# A helical minibinder against an SMI1/KNR4 family protein

We start with a minibinder of 71 residues that lays two helices against its target, an SMI1/KNR4 family protein from Gammaproteobacteria. Every structure and binding outcome here is a computed prediction, with no measurement behind it.

Target sequence: MKNIIQLWEDGLLPIKDAIYFSNGKSFLCKIVPYPTPCIEKNGDFDFSAFYEENKDEVTDIDKFREVKLANNCYCCIGEGSYGSEGFIAYLDGNKKLVWVLYSEESNPFINVSEYMADIIIVESSSNIRLRININNPVDLELAL

Starting design: GKTEEEKMILLIQLKDTLKSIPKVMPLKIKIKVAESDDPEEKIKIVKEVYEKQAKKAKNAVEKYKKKLEAN

Backbone model:
């Protein structure tokens, strides 16, 4: 019914830890902040099948920052409606969604900077820092 | 039930979440307040922000309670 692009345009995201691509592919990716920060990567999943069975599992988002990157695309960061959530979105030059990372427990993402070509650093309000290649976000790592 | 260490970790997690809720005002709200010429409308907008923050705090506490009850 709705795809990730339609949800994003409605200011909504699914409450499921993953990276969602505008082409419909999704990859399970969970940021686990406690007791020691780590990232759990659990492969592909089918967002459409998840959404059909879990239509009420959506969060309203609040956007905190949107920055223009050197490649003239954009990164938008913020939170959901449940207090502990964070998101990181990469948008094309027309501000259309390319991919979005949703985390249920990262706390809100509040800062983003371009570290080098195609690499961003994003920081949560509880000091979780991520290094992300905007062209390969699945390879994200915790940053010091 | 949960061990005392597990309970402590959950409490630290809740505390960090609650501390984060008031830190950043959404850009849309900053714009709405700046564009209003009406003091009554500005007060209404600010009140809505506090209500939203209170709801997020309630949601975080409920999530913490659910985690304490889970096996």
């Amino acid at each position: 019914m709705k795809n990730i692009i339609q949800l994003w345009e409605d200011g909504l995201l699914p409450i499921k830890d993953a990276i969602y691509f505008s082409n419909g592919k999704s990859f399970l990716c969970k940021i686990v902040p406690y007791p020691t920060p780590c990232i759990e990567k659990n492969g592909d999943f089918d967002f459409s099948a998840f959404y059909e069975e879990n239509k009420d599992e959506v969060t309203d988002i609040d956007k905190f920052r949107e920055v223009k990157l050197a490649n003239n695309c954009y990164c938008c960061i913020g939170e959901g409606s449940y207090g502990s959530e964070g998101f990181i979105a990469y948008l094309d030059g027309n501000k259309k969604l390319v991919w979005v990372l949703y985390s249920e427990e990262s706390n809100p993402f509040i800062n983003v900077s371009e570290y080098m070509a195609d690499i961003i650093i994003v920081e949560s309000s509880s000091n979780i820092r991520l290094r992300i290649n905007i062209n390969n976000p699945v390879d994200l790592e915790l940053a010091l | 039930g949960k061990t005392e260490e597990e309970k402590m970790i959950l409490l630290i997690q809740l505390k960090d979440t609650l501390k984060s809720i008031p830190k950043v005002m959404p850009l849309k709200i900053k714009i709405k307040v700046a564009e209003s010429d009406d003091p009554e409308e500005k007060i209404k907008i600010v009140k809505e922000v506090y209500e939203k923050q209170a709801k997020k705090a309630k949601n975080a506490v409920e999530k913490y309670k659910k985690k304490l009850e889970a096996n």

Along the binder's first helix, I12, Q13 and D16 gather around the target's Y34, while V24 and P26 rest against its F64. The second helix is more polar. Its K52 and K56 pair with the target's D62, with K56 also reaching E79, and its K63 and K67 pair with the target's E104 and E105.

Each candidate is made from the best design so far, which we call the reference, and compared with it.

## Beside the target's Y34

We begin with Q13M. Relative to the starting design, this mutation makes a better predicted binder. Glutamine lies against the target's Y34 and hydrogen-bonds to its E105. Methionine gives up that bond and packs against both residues, while the binder's S20 gains contacts with the target's N107 and S125. A flexible, nonpolar side chain probably suits this spot beside an aromatic ring better than an amide does. We keep Q13M.

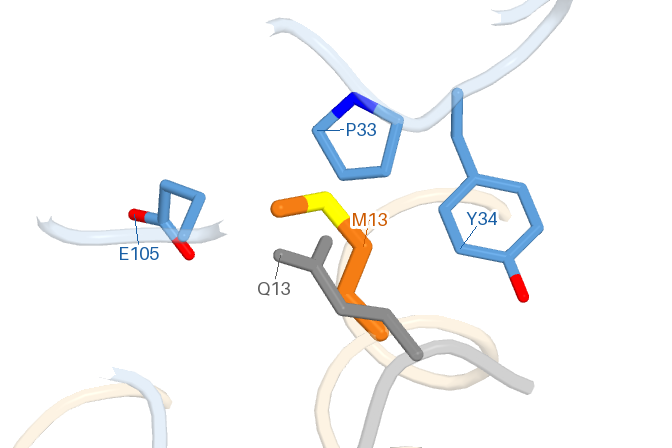
Q13M beside the target's P33, Y34 and E105, with the old side chain in gray, the new one in orange and target residues in blue. Throughout, dashed lines are the polar contacts of just the one model drawn; some don't hold up in repeat predictions, and the text doesn't count them.

## Outside the contact surface

The E40K candidate, set against the reference, is a weaker binder in the prediction. Neither side chain holds a contact with the target. Elsewhere, the binder's S20, K23 and K28 lose some packing and V24 gains some, but how the charge reversal would cause this is unclear. E40 stays.

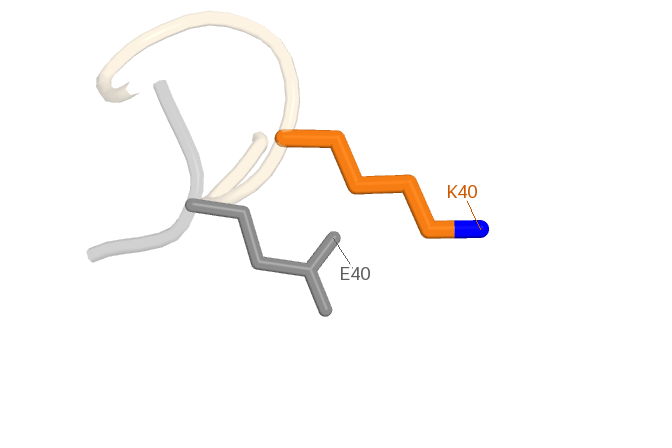
E40K, with no target residue near enough to draw.

For N71D, we'd expect binding to be stronger than the reference's. The mutation adds a negative charge at the binder's C-terminus, where neither residue engages the target. The binder's I21 newly touches the target's G83, though nothing directly links that to the mutation. We carry N71D forward.

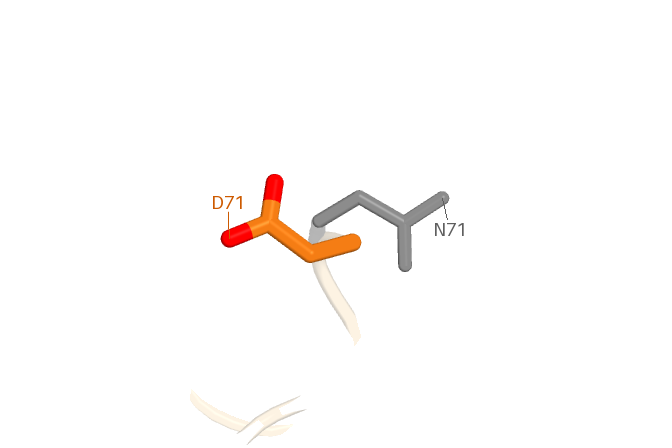
N71D, with no target residue close by.

With E4P and K32E together, the predicted grip on the target tightens. Neither position makes a lasting target contact before or after, so the contacts offer no explanation. Proline can fit well at the start of a helix, and the pair makes the binder less positive, but we cannot credit either mutation alone. Both join the reference.

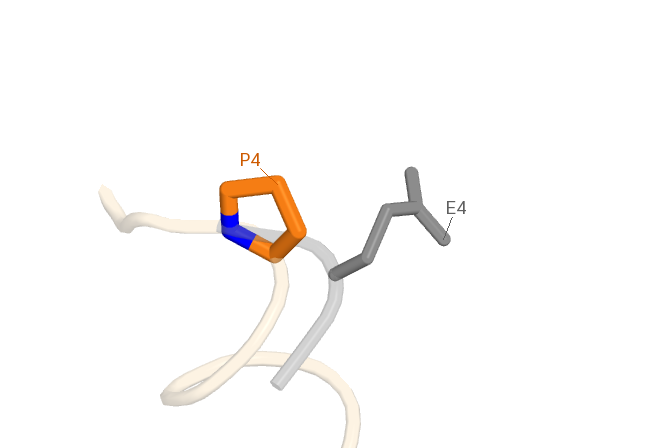
E4P, with no target residue in drawing range.

Relative to the reference, P39G makes a far poorer predicted binder. The proline has no stable contact with the target, yet with glycine there the binder can no longer be placed reliably. P39 sits at the start of the second helix, so swapping a rigid residue for a very flexible one may unsettle how the helices are held together. The proline stays.

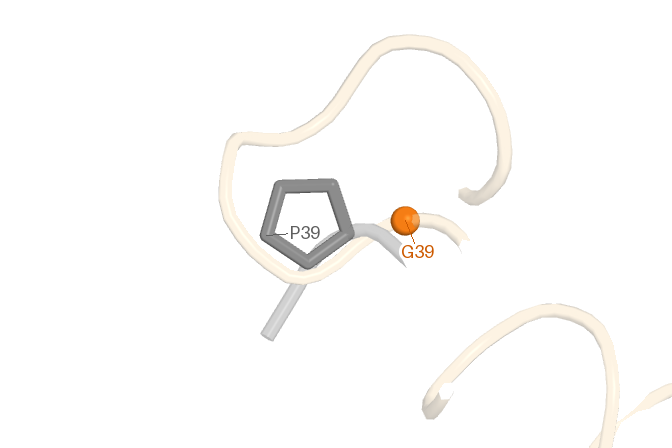
P39G laid onto the earlier design's pose, with no target residue near enough to draw.

The K15A candidate is computed to bind about as well as the reference. Neither lysine nor alanine engages the target from this first-helix position. The binder's D16 gains a hydrogen bond to the target's N107, and the binder's Y64 loses one to the target's E105, perhaps an even trade. We leave the reference as it is.

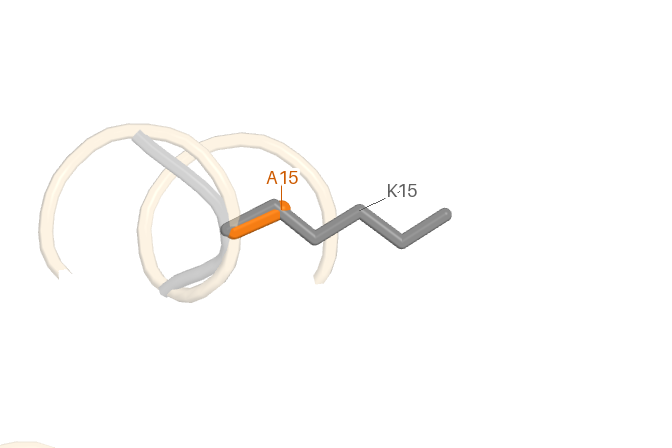
K15A, with no target residue close by.

## Around the target's D62, F64 and E79

For the combination of I31M, E41T and K56Y, we'd expect binding on par with the reference's. M31 keeps isoleucine's contact with the target's F64 and also reaches the target's K63, while position 41 stays out of the interface. Y56 gives up lysine's salt bridges to the target's D62 and E79, but hydrogen-bonds to D62 and still lies against E79 and S81. Those bridges may be replaceable, or gains and losses may cancel. We adopt none of the three here.

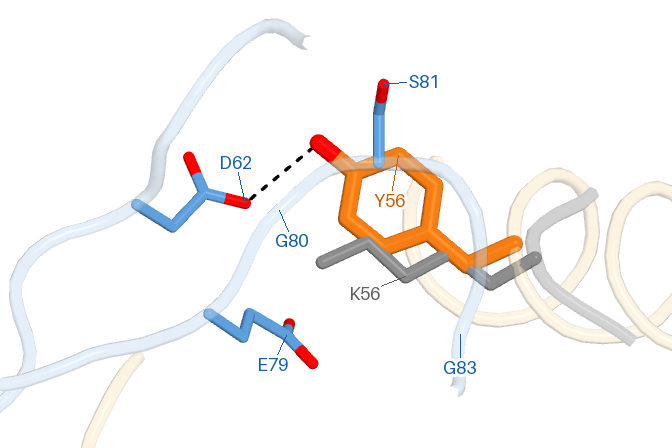
K56Y among the target's D62, E79, G80, S81 and G83.

With I31T and Q53R, the modelled grip loosens sharply. R53 forms a salt bridge to the target's E79, which glutamine only grazes. But the small, polar T31 loses contact with the target's F64, and the binder's K28 loses its own bridge to E79. So the arginine may merely displace an existing partner while hydrophobic packing is lost. We set both mutations aside.

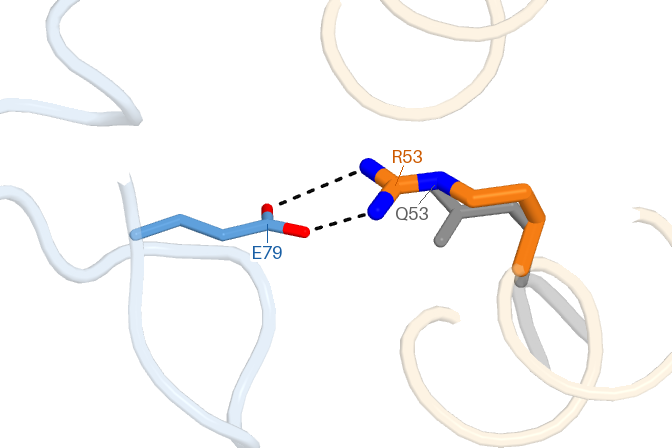
Q53R beside the target's E79.

## The aromatic patches at the target's Y34 and F64

Relative to the reference, M13Q with I31E gives a poorer predicted binder. M13 touches the target's P33, Y34 and E105, whereas the restored glutamine touches only Y34. E31 hardly reaches the target's F64, and a carboxylate is an unlikely partner for a phenyl ring. Both mutations put polar groups where nonpolar ones pack, so either could be responsible. The reference stands.

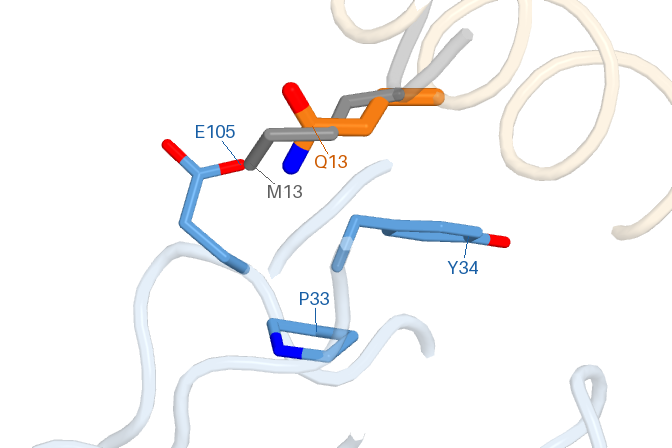
M13Q beside the target's P33, Y34 and E105.

The candidate with L27Y and N59R, set against the reference, is predicted to be a weaker binder. Like leucine, Y27 lies against the target's F64 and I110. Like asparagine, R59 bonds to the backbone of the target's S81 and rests on its Y82. The larger side chains find no new partners, and the contacts don't explain the decline. Neither is kept.

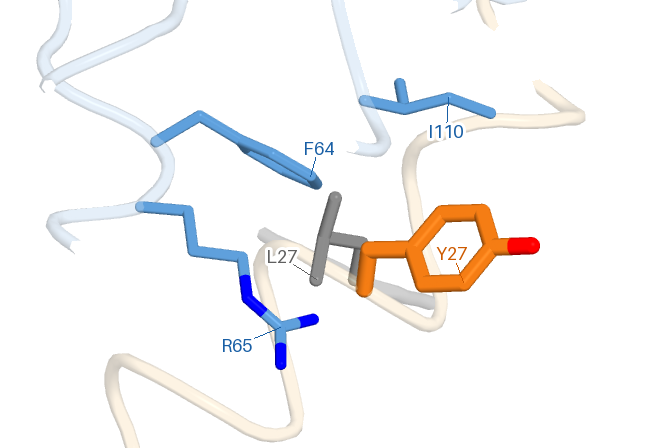
L27Y near the target's F64, R65 and I110.

## Along the target's loops

For I31V, K63T and K67R together, we'd expect weaker binding than the reference's. V31 still touches the target's F64. The binder's K63 bonds to the target's S84 and pairs with its E104 and E105, and the short threonine does none of this. R67 keeps the bridge to E105 but drops the one to E104. Thinner charge pairing along this acidic loop is a plausible cause, though no mutation is isolated. We keep the reference.

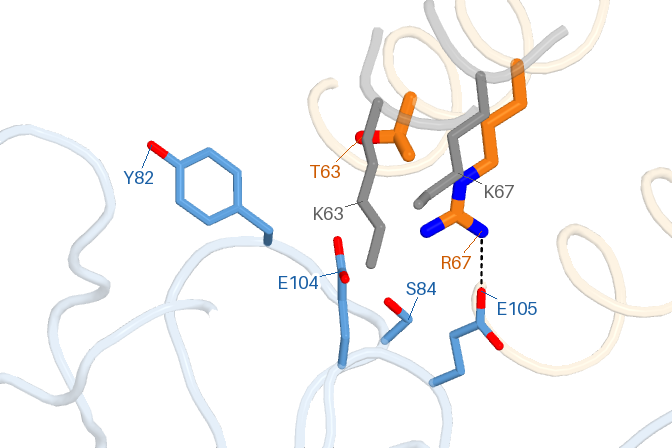
The binder's K63T and K67R opposite the target's Y82, S84, E104 and E105.

With I9L and I12Y, the predicted grip loosens. L9 settles against the target's Y34 and P35, which isoleucine only brushes, and Y12 preserves the contact with Y34. The packing looks no worse, so the contacts leave this result unexplained. We retain both isoleucines.

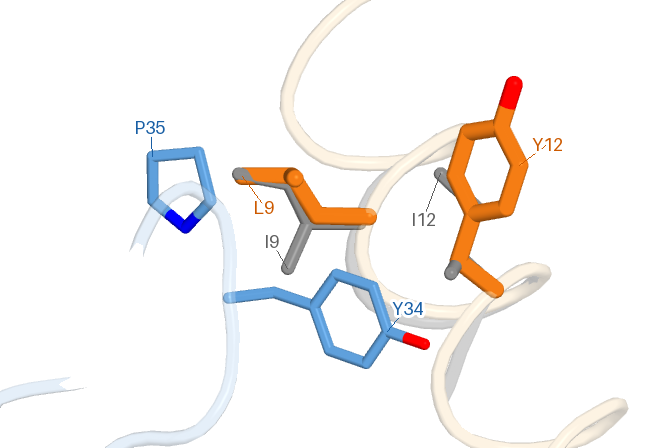
I9L and I12Y beside the target's Y34 and P35.

Relative to the reference, A60V makes a much poorer binder in the prediction. Alanine, on the second helix, just skims the target's Y82. Valine presses on the target's G83, while the binder's I21 loses its contact with that glycine and the binder's K67 loses its bridge to the target's E104. The likely reading is crowding, with the branched side chain disturbing how both helices sit around this loop. A60 stays.

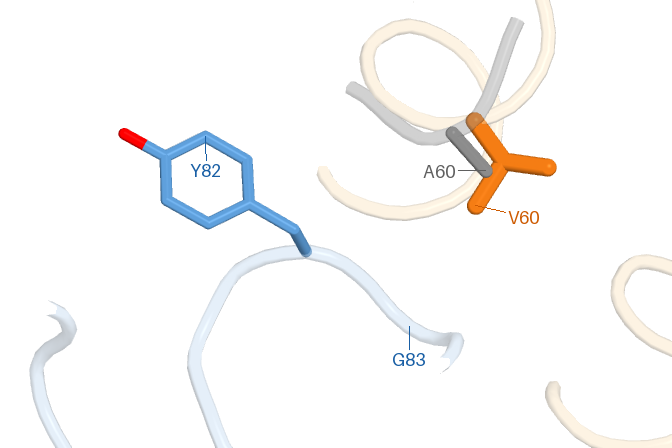
A60V beside the target's Y82 and G83.

## The target strand from D62 to R65

The candidate with K30E, I31Q and D38S is computed to bind more weakly than the reference. Positions 30 and 38 make no persistent target contact in either form. Q31 trades packing against the target's F64 for a hydrogen bond to that residue's backbone. This fits a preference for nonpolar contact at position 31, although the other two mutations could act indirectly. None is carried forward.

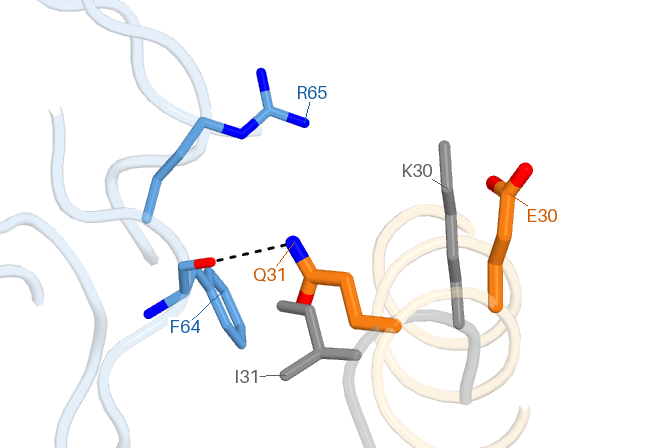
I31Q and K30E near the target's F64 and R65.

For P26L, K28R and I31M together, we'd expect binding to be far stronger than the reference's. Neither P26 in this reference nor L26 holds a target contact, and M31, like isoleucine, rests on the target's F64. The visible change is at position 28. Arginine keeps lysine's salt bridges to the target's D62 and E79 and its packing against F64, then adds hydrogen bonds to the backbone of the target's D62 and K63.

A guanidinium group can donate hydrogen bonds in several directions, which makes R28 an attractive explanation, but the gain belongs to the trio. It comes despite a few losses, including the contact between the binder's L27 and the target's I110. All three mutations enter the reference.

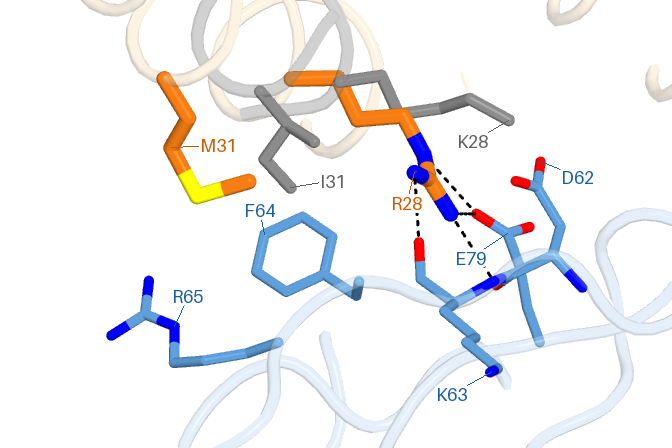
K28R and I31M with the target's D62, K63, F64, R65 and E79.

## The target's acidic patches

With K52R, the predicted grip neither tightens nor loosens appreciably. Arginine keeps the salt bridge to the target's D62 but loses lysine's packing against it. Here the guanidinium finds no extra partners, and either positive side chain seems to serve. We stay with K52.

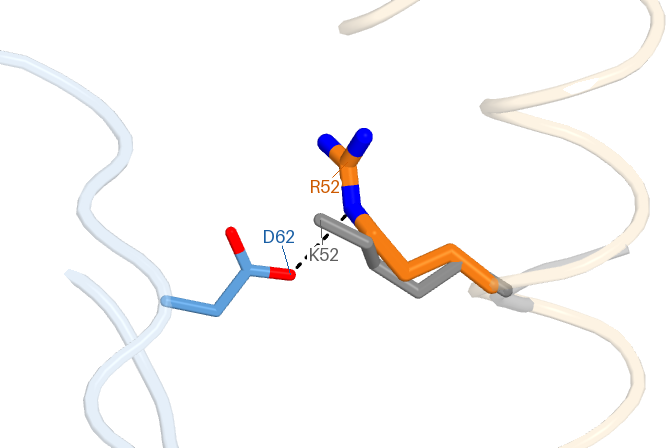
K52R beside the target's D62.

Relative to the reference, D16F with K63A makes a roughly equivalent predicted binder. F16 still lies against the target's Y34, without aspartate's hydrogen bond. A63 keeps contact with the target's Y82 but loses lysine's interactions with the target's S84 and E104. Those polar contacts may be worth less than they appear, or the phenylalanine may compensate for them. The reference is unchanged.

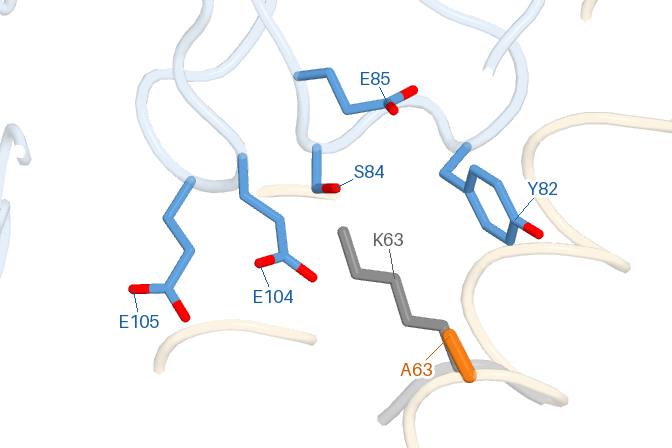
The binder's K63A near the target's Y82, S84, E85, E104 and E105.

## The interface as a whole

The best design carries E4P, Q13M, P26L, K28R, I31M, K32E and N71D. It is predicted to bind far better than the starting design, and its interface is modelled with confidence.

Final design: GKTPEEKMILLIMLKDTLKSIPKVMLLRIKMEVAESDDPEEKIKIVKEVYEKQAKKAKNAVEKYKKKLEAD

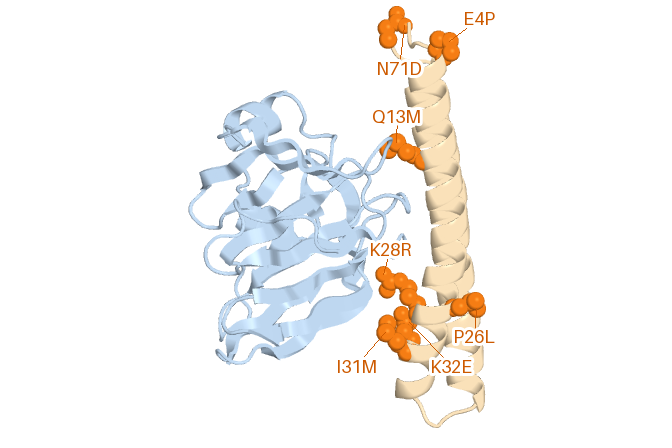
The whole final complex, with the target in pale blue, the binder in pale orange and the side chains that differ from the start as orange spheres.

So what does this target want? On the binder's first helix, the predictions favor nonpolar cover for two target aromatics: I12 and M13 at Y34, and V24, L27 and M31 at F64. Methionine at 13 has the cleanest evidence among these. Arginine at 28, favored in company with L26 and M31, combines packing, charge pairing and backbone hydrogen bonds.

On the second helix, the favored design sets positive side chains at 52 and 56 against the target's D62 and E79 patch, and at 63 and 67 against its E104 and E105, although the charge at 56 or 63 can go in some combinations. Away from the interface, the predictions favor P39, E40, D71 and the P4 and E32 pair.

They argue most clearly against glycine at binder position 39 and against enlarging alanine 60 to valine. They also suggest keeping methionine or isoleucine at 31, since every candidate with a smaller or polar residue there fares worse, though always alongside other mutations.